A minibinder against pyridoxine 5'-phosphate synthase

The starting design is a 92-residue minibinder that lays its first strand alongside a strand of its target, pyridoxine 5'-phosphate synthase from Enterobacteriaceae, and rests its first helix on the adjoining surface. All complexes described here are computed models, and the binding outcomes are predictions drawn from them, not measurements.

Target sequence: MRILRQTLHTRMNLEMAVTEEMLAIAVETRPHFCCLVPEKRQEVTTEGGLDVAGQRDKMRDACSRLAAAGIQVSLFIDADEAQINAAAEVGAPFIEIHTGCYANAKTDAEQSKELARIASAATLAVRLGLKVNAGHGSDLP

Starting design: GSPFRLTYFSEDRRIVLSREGDTRYLLELYRDGDDDEPAYVRRLDMENPEDRRVVKAFRSLSRRLHGEFRKLPDSELVEYAERLFRELEEAD

The predicted pose of the binder on its target:
Amino acid sequence: MRILRQTLHTRMNLEMAVTEEMLAIAVETRPHFCCLVPEKRQEVTTEGGLDVAGQRDKMRDACSRLAAAGIQVSLFIDADEAQINAAAEVGAPFIEIHTGCYANAKTDAEQSKELARIASAATLAVRLGLKVNAGHGSDLP
Amino acid sequence: GSPFRLTYFSEDRRIVLSREGDTRYLLELYRDGDDDEPAYVRRLDMENPEDRRVVKAFRSLSRRLHGEFRKLPDSELVEYAERLFRELEEAD
Repeated sequence: MRILRQTLHTRMNLEMAVTEEMLAIAVETRPHFCCLVPEKRQEVTTEGGLDVAGQRDKMRDACSRLAAAGIQVSLFIDADEAQINAAAEVGAPFIEIHTGCYANAKTDAEQSKELARIASAATLAVRLGLKVNAGHGSDLP
Repeated sequence: GSPFRLTYFSEDRRIVLSREGDTRYLLELYRDGDDDEPAYVRRLDMENPEDRRVVKAFRSLSRRLHGEFRKLPDSELVEYAERLFRELEEAD
């Protein structure tokens, strides 16, 4: 699911790594919406989402700085309870649920399991007060 | 380089600035229905002053959308973005 399709009124969207350089650029650029994505193996889960649970202080700082600049922030994370709980804890207003496992499923059984995981993750996110940006199954870069 | 992808989104087109390396960027224009292939591609390098100006111009559009242009109809914002894009092409 491309981030652009998740908010119809958004005119400028930035997808970025969570680094000091990129945060400085984002604050200067002031897009309407910003999606934080992993850059390297240490920042990514085995499924391909951003590892928020392993980097809470860093993500909290990033979310706070971007919000202060008037930017709406989304975290690109797995359909995983630990990551969703961490997303809420760090103060992100939005998440985008990584659908790679669903998209890559090779059997109907695998696909059904991954769809159930995504649905369960979305339900948890809503209960925690997060807004969920649904994907269209398209690959992100 | 670190992931960076800035997209200006309209009804019938997207303008995408993405990072390919430490100083290198890719500027693309996609038309609606042609999501697989851009209508225009330009590689930019921040070490080149003209390319740096293009990157900064596109970032400036983002700041304007937050401020001065937030009340404009979508059609005027799209026209503005497309005019800016043409001006960048002609600055060569």

Binder P3, R5, T7 and F9 form backbone hydrogen bonds with target A17, E15, N13 and R11, respectively. Between them, binder F4, L6 and Y8 cover a largely hydrophobic patch made of target M12, L14, M22, I25 and T29. The binder's first helix also meets target M12, I25 and T29, and binder R19 forms a salt bridge with target E21. Every substitution below is in the binder, and each trial is built on and compared with the running best.

1. S62I, D74P and V78K together are predicted to be tolerated, with no gain, so the starting design remains the running best. Binder S62 sits against target M12 and hydrogen-bonds to the backbone of target T29. Isoleucine has no hydroxyl for that bond and only grazes T29. The binder shifts, and its P3 loses target A17, apparently at little cost. Positions 74 and 78 make no lasting target contact.

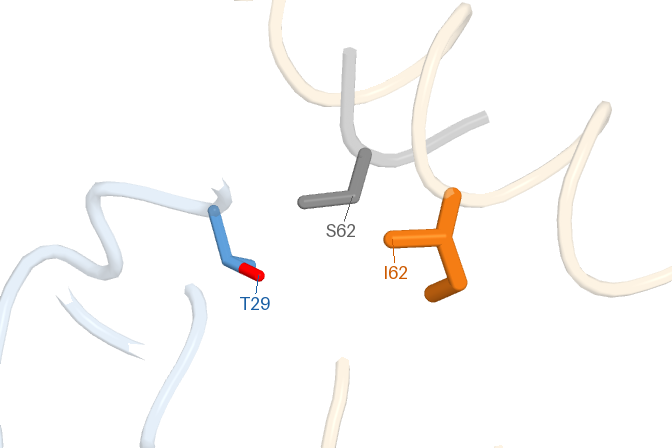
S62I near target T29, with the old binder laid onto the new pose; the old side chain is gray, the new one orange and the target blue. Only one of the repeated predictions is pictured each time, with dashes for its possible hydrogen bonds; the discussion ignores those that don't recur across predictions.

2. S2G with S62V is predicted to be severely damaging, and the binder can no longer be placed reliably. Binder S2 ordinarily touches target M22 and hydrogen-bonds to target E39, so both substitutions remove a bonding hydroxyl. Since isoleucine is tolerated at 62 in trial 1, the glycine may be the larger problem, but neither change is isolated.

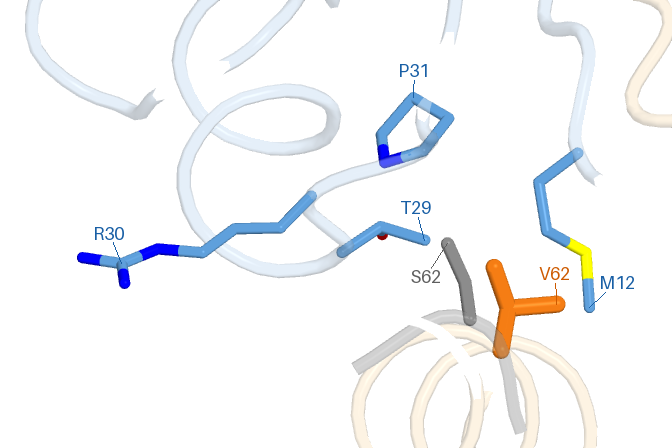
S62V with target M12, T29, R30 and P31.

3. With L6Q and F9Q, the modelled interaction gets much weaker, and no convincing complex forms. Binder L6 normally lies among target M12, L14 and T29, where a polar amide would probably be costly to bury. That makes L6Q the likelier cause, since binder F9 holds target R11 through its backbone.

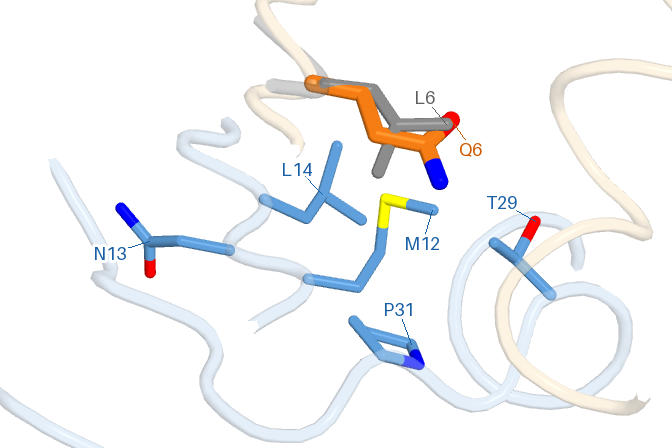
L6Q among target M12, N13, L14, T29 and P31.

4. F9E alone is computed to be favorable and becomes the running best. The backbone bond from position 9 to target R11 persists, and binder E11 gains a salt bridge with target R5. Glutamate plausibly suits the neighborhood of a target arginine better than phenylalanine does, although binder E9 shows no salt bridge of its own.

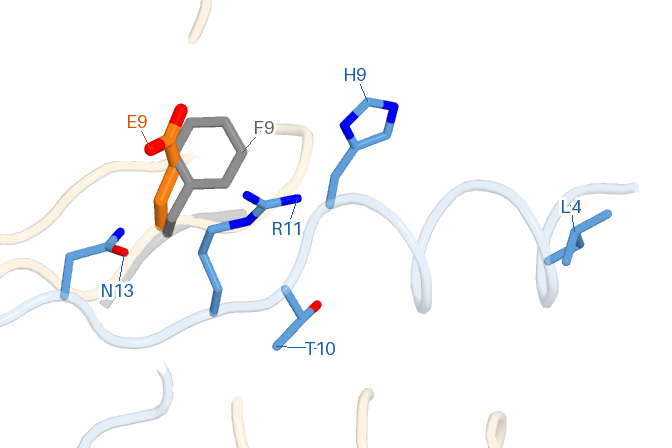
F9E beside target H9, T10, R11 and N13.

5. R63A and V78A leave the modelled interaction essentially unchanged and are not kept. Alanine at 63 gives up the arginine's hydrogen bond to the backbone of target E28 but retains the main-chain bond with target T29, suggesting that the long side chain is dispensable. Binder position 78 again has no steady partner on the target.

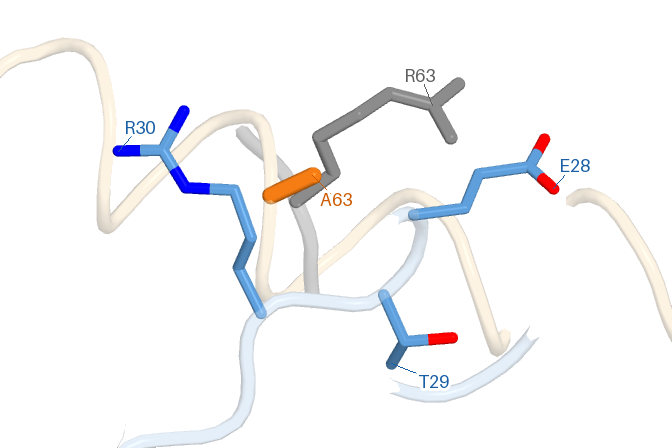
R63A next to target E28, T29 and R30.

6. R59Q is predicted to be tolerated, and the running best stands. Binder R59 only brushes target I25 and T29 at this stage, whereas glutamine hydrogen-bonds to T29. Meanwhile the salt bridge from binder E11 to target R5 disappears, so the gain and loss may offset each other.

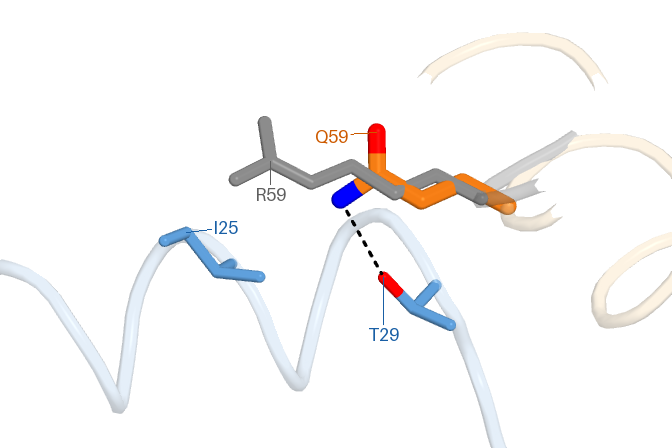
R59Q with target I25 and T29.

7. Y8I, D34E and V54I are computed to be unfavorable as a set. Binder Y8 spans target T10 and M12, while the shorter isoleucine reaches only M12. Binder F58 also loses target M12, binder S62 its bond to target T29, and binder E11 its salt bridge. Positions 34 and 54 have no stable target contacts, which points toward Y8I without proving it responsible.

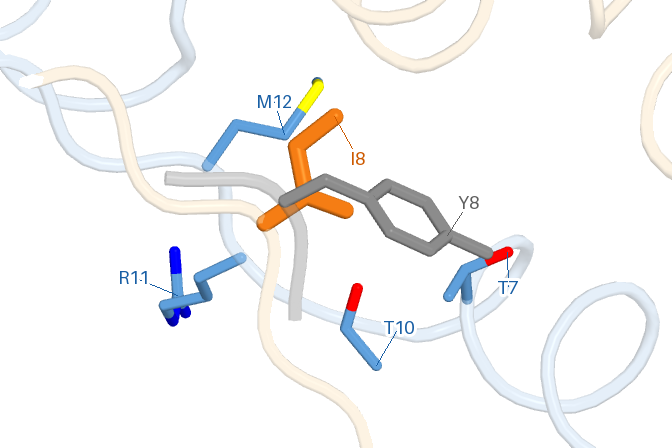
Y8I with target T7, T10, R11 and M12, the old binder superposed on the new pose.

8. L6Y with E11Q is predicted to be highly damaging, leaving no dependable binding arrangement. Tyrosine may be too large or too polar for the leucine's place against target M12, L14 and T29. Glutamine at 11 also removes the charge that pairs with target R5, so either substitution could contribute.

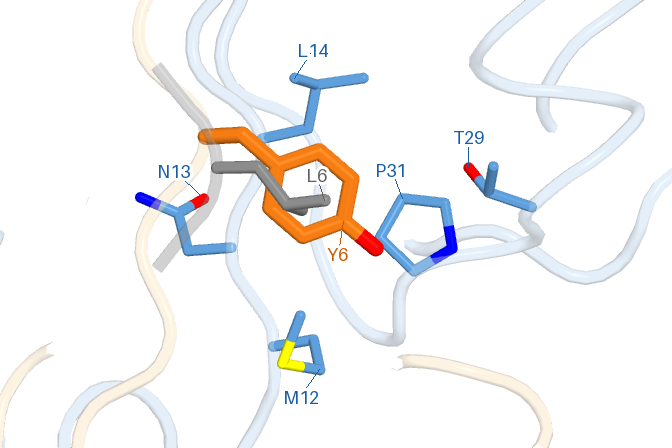
L6Y among target M12, N13, L14, T29 and P31.

9. S62D by itself makes the modelled interaction far weaker, and the binder's placement becomes uncertain. The serine fits against target M12 and T29 and hydrogen-bonds to the latter's backbone. Aspartate would probably bury a negative charge beside a methionine and a backbone carbonyl. Given the tolerance of isoleucine in trial 1, charge is a better explanation than size or loss of the hydroxyl.

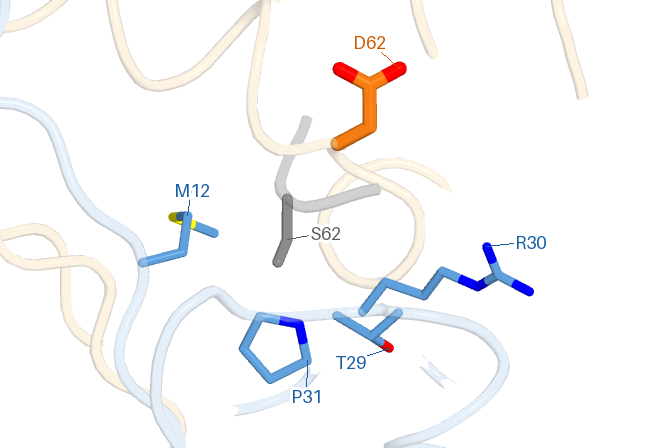
S62D near target M12, T29, R30 and P31, with the variant laid onto the earlier design's pose.

10. E9D and R63I together are computed to be strongly unfavorable, with no well-defined complex. Binder E9 pairs with the backbone of target R11, and binder R63 bonds to target E28 and T29. Aspartate generally suits strands poorly, and a branched isoleucine might crowd the helix contact. Simply losing the arginine is an unlikely cause, since alanine is tolerated there.

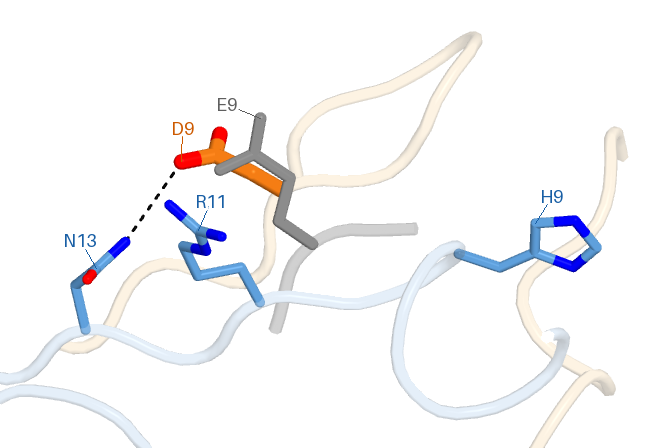
E9D beside target H9, R11 and N13.

11. Y8I paired with F69L is predicted to be damaging, and the model cannot settle where the binder sits. In the running best, binder Y8 covers target T10 and M12, while binder F69 touches target T7. Exchanging both rings for smaller aliphatic groups probably thins the packing at this end of the interface.

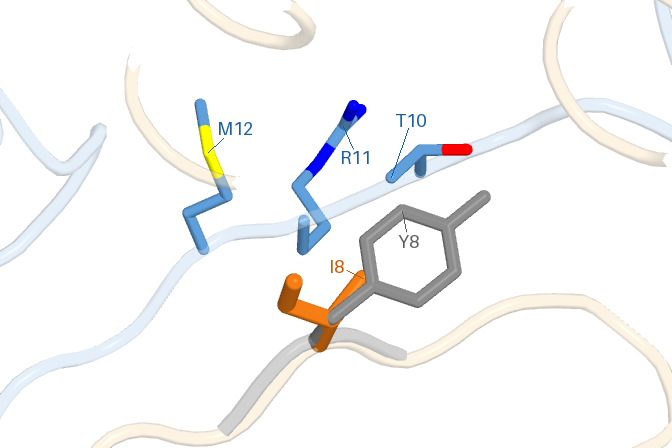
Y8I with target T10, R11 and M12.

12. With Y8I and E11P, the modelled interaction gets weaker. Isoleucine again keeps target M12 and loses T10, while proline trades the salt bridge with target R5 for contact with target L8. Binder P3 picks up target V37, but binder L6, F58 and S62 all come away from target M12. That looser hold on the methionine may explain the decline.

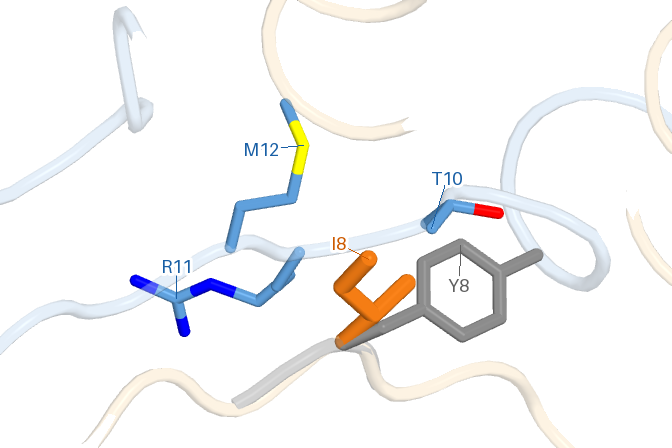
Y8I alongside target T10, R11 and M12.

13. G21P, V41A and E90M are predicted to be advantageous, and all three are carried forward. None of these positions has a persistent target contact before or after. Elsewhere, binder S2 gains a backbone hydrogen bond to target E21, while binder P3 loses target A17 and binder E11 loses its salt bridge. These contacts do not account for the improvement.

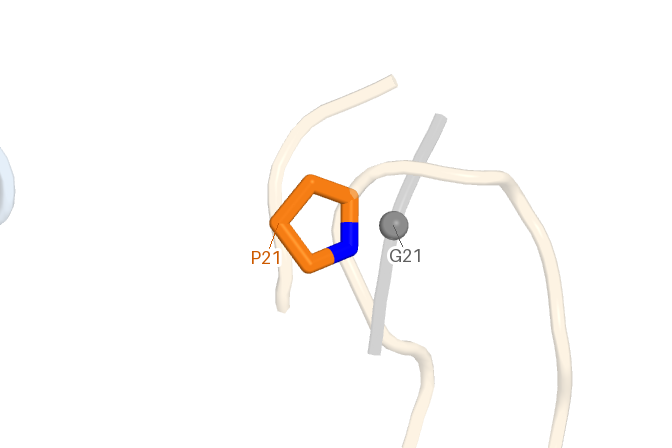
G21P, with no target residue near enough to be drawn.

14. R19L with E68V is computed to be very unfavorable, and no reliable docking remains. Leucine cannot replace the salt bridge from binder R19 to target E21, whereas binder E68 has no regular target contact to lose. The salt bridge may therefore be an important anchor, although an indirect effect of E68V cannot be excluded.

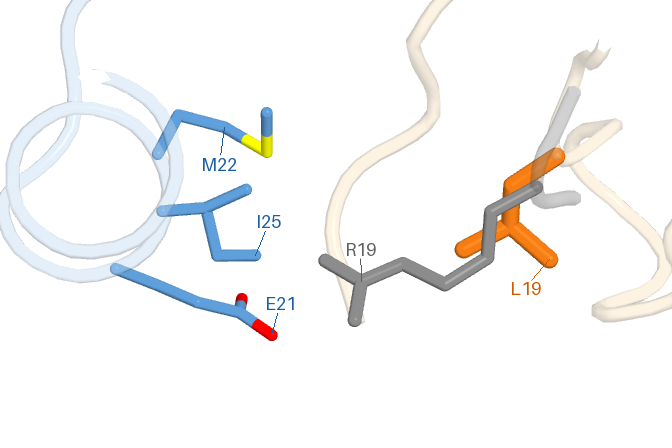
R19L opposite target E21, M22 and I25.

15. With P49L and D51V, the modelled interaction gets stronger, and the pair joins the running best. Binder D51 has no steady target contact, but valine rests on target I25, a sensible hydrophobic match. Position 49 stays out of contact. As the binder shifts, its F4 gains target M16, its Y8 target R11 and its R52 target E28, while its S2 leaves target E21 and M22 and its L6 leaves target T29. The valine offers the most direct explanation, though removing the proline could also help the helix reposition.

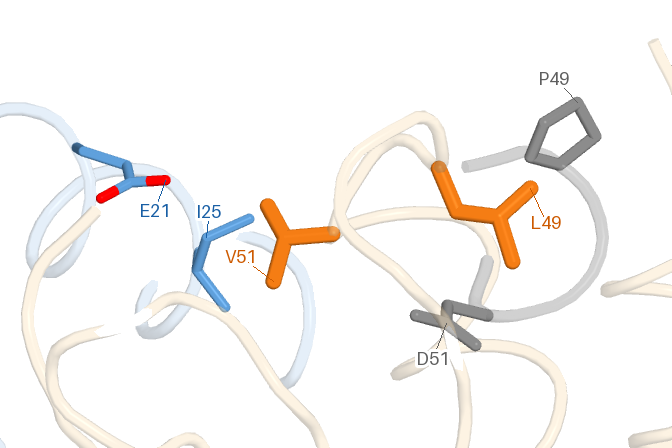
D51V and P49L with target E21 and I25, the old binder superposed on the new pose.

16. L6F and F58M are predicted to be damaging in combination. Phenylalanine at 6 keeps target M12 and L14 and reaches on to I25, T29 and P31, while position 58 loses its faint touch on target M12. The binder moves and gains some other contacts, but its E9 loses the backbone bond to target R11 and its F4 loses target M16. The larger ring may obtain its extra packing at the expense of strand pairing.

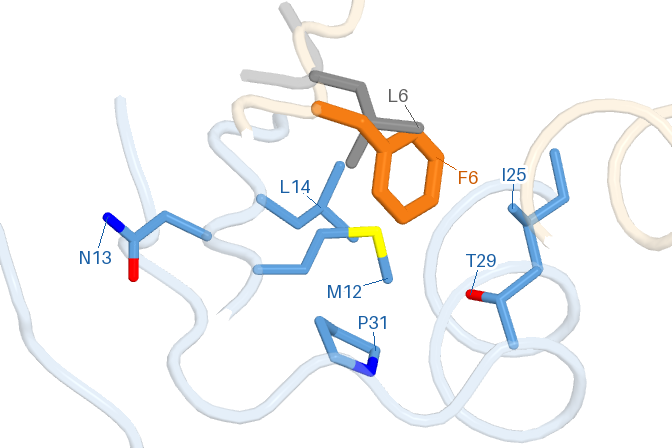
L6F among target M12, L14, I25, T29 and P31.

17. P3R, R5Q and L6I make the modelled interaction much weaker. Binder P3 lies against target E39, whereas arginine only skims E39 and A17. Glutamine at 5 keeps the backbone bond and packing with target E15 but offers that acid no positive charge. Isoleucine at 6 holds target M12 and loses L14, perhaps because it branches closer to the backbone. Any of the three could contribute.

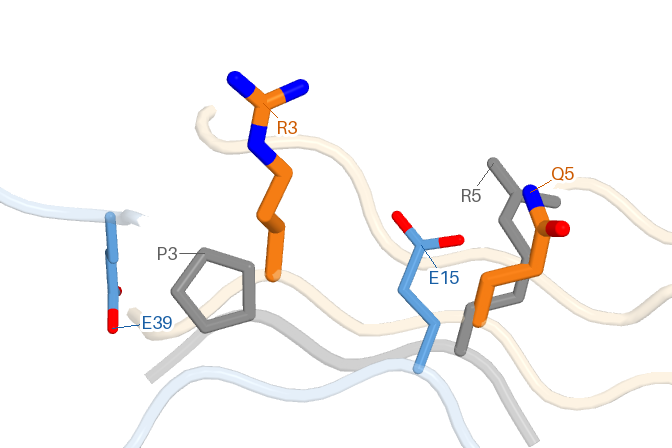
R5Q and P3R near target E15 and E39.

18. S10A with L44A is computed to be favorable, and both are kept. Alanine at 10 lightly touches target H9 as well as T10, and position 44 remains without a steady contact. Binder R59 exchanges packing against target T29 for a hydrogen bond to its backbone and contact with target M12, while binder Y8 loses target R11. The benefit may be indirect, since the substituted residues' own contacts explain little.

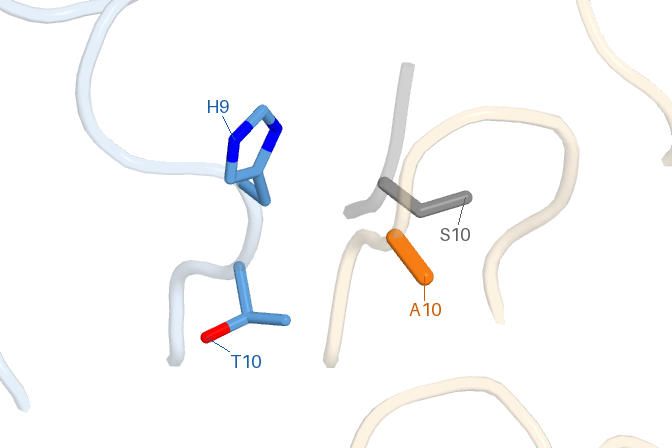
S10A beside target H9 and T10.

19. P3G with Y8I is predicted to be severely damaging and is not kept. Glycine replaces the proline's packing against target E39 with a backbone hydrogen bond, and isoleucine once more loses target T10. Binder S2 regains target E21, but binder R59 gives up target M12 and its bond to target T29, returning to simple packing on T29. A more flexible approach to the strand may compound the loss of the tyrosine.

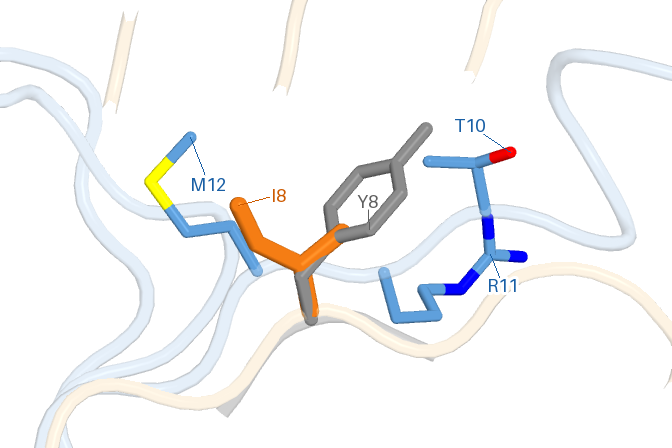
Y8I next to target T10, R11 and M12.

The best design overall comes from trial 18 and carries F9E, S10A, G21P, V41A, L44A, P49L, D51V and E90M. Its modelled interaction is far stronger than that of the starting design, and its interface is predicted with confidence.

Final design: GSPFRLTYEAEDRRIVLSREPDTRYLLELYRDGDDDEPAYARRADMENLEVRRVVKAFRSLSRRLHGEFRKLPDSELVEYAERLFRELEMAD

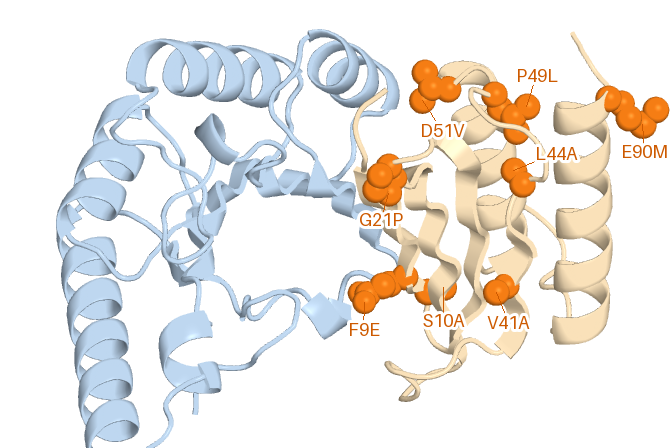
The final complex, with the target pale blue, the binder pale orange and the side chains that differ from the start as orange spheres.

For this target, the predictions favor a binder strand whose positions 5, 7 and 9 pair with the backbones of target E15, N13 and R11. Its side chains should cover the neighboring hydrophobic surface: phenylalanine at 4 on target L14, M16 and M22, leucine at 6 on target M12 and L14, and tyrosine at 8 on target T10 and M12. Every variant replacing binder L6 or Y8 fares worse, though each also carries other substitutions. Glutamate is preferred to phenylalanine at binder position 9, the only gain traced to a single substitution.

Around that strand, the favored design sets binder P3 against target E39 and uses small hydrophobic helix residues, V51 and V55, to meet target I25 and T29. Binder arginines at 5, 19 and 52 pair with target E15, E21 and E28, while positions 59 and 63 appear more forgiving. The predictions argue directly against aspartate at binder position 62. With less certainty, they also disfavor polar, aromatic or beta-branched residues at 6, isoleucine at 8, and loss of the positive charge at 19.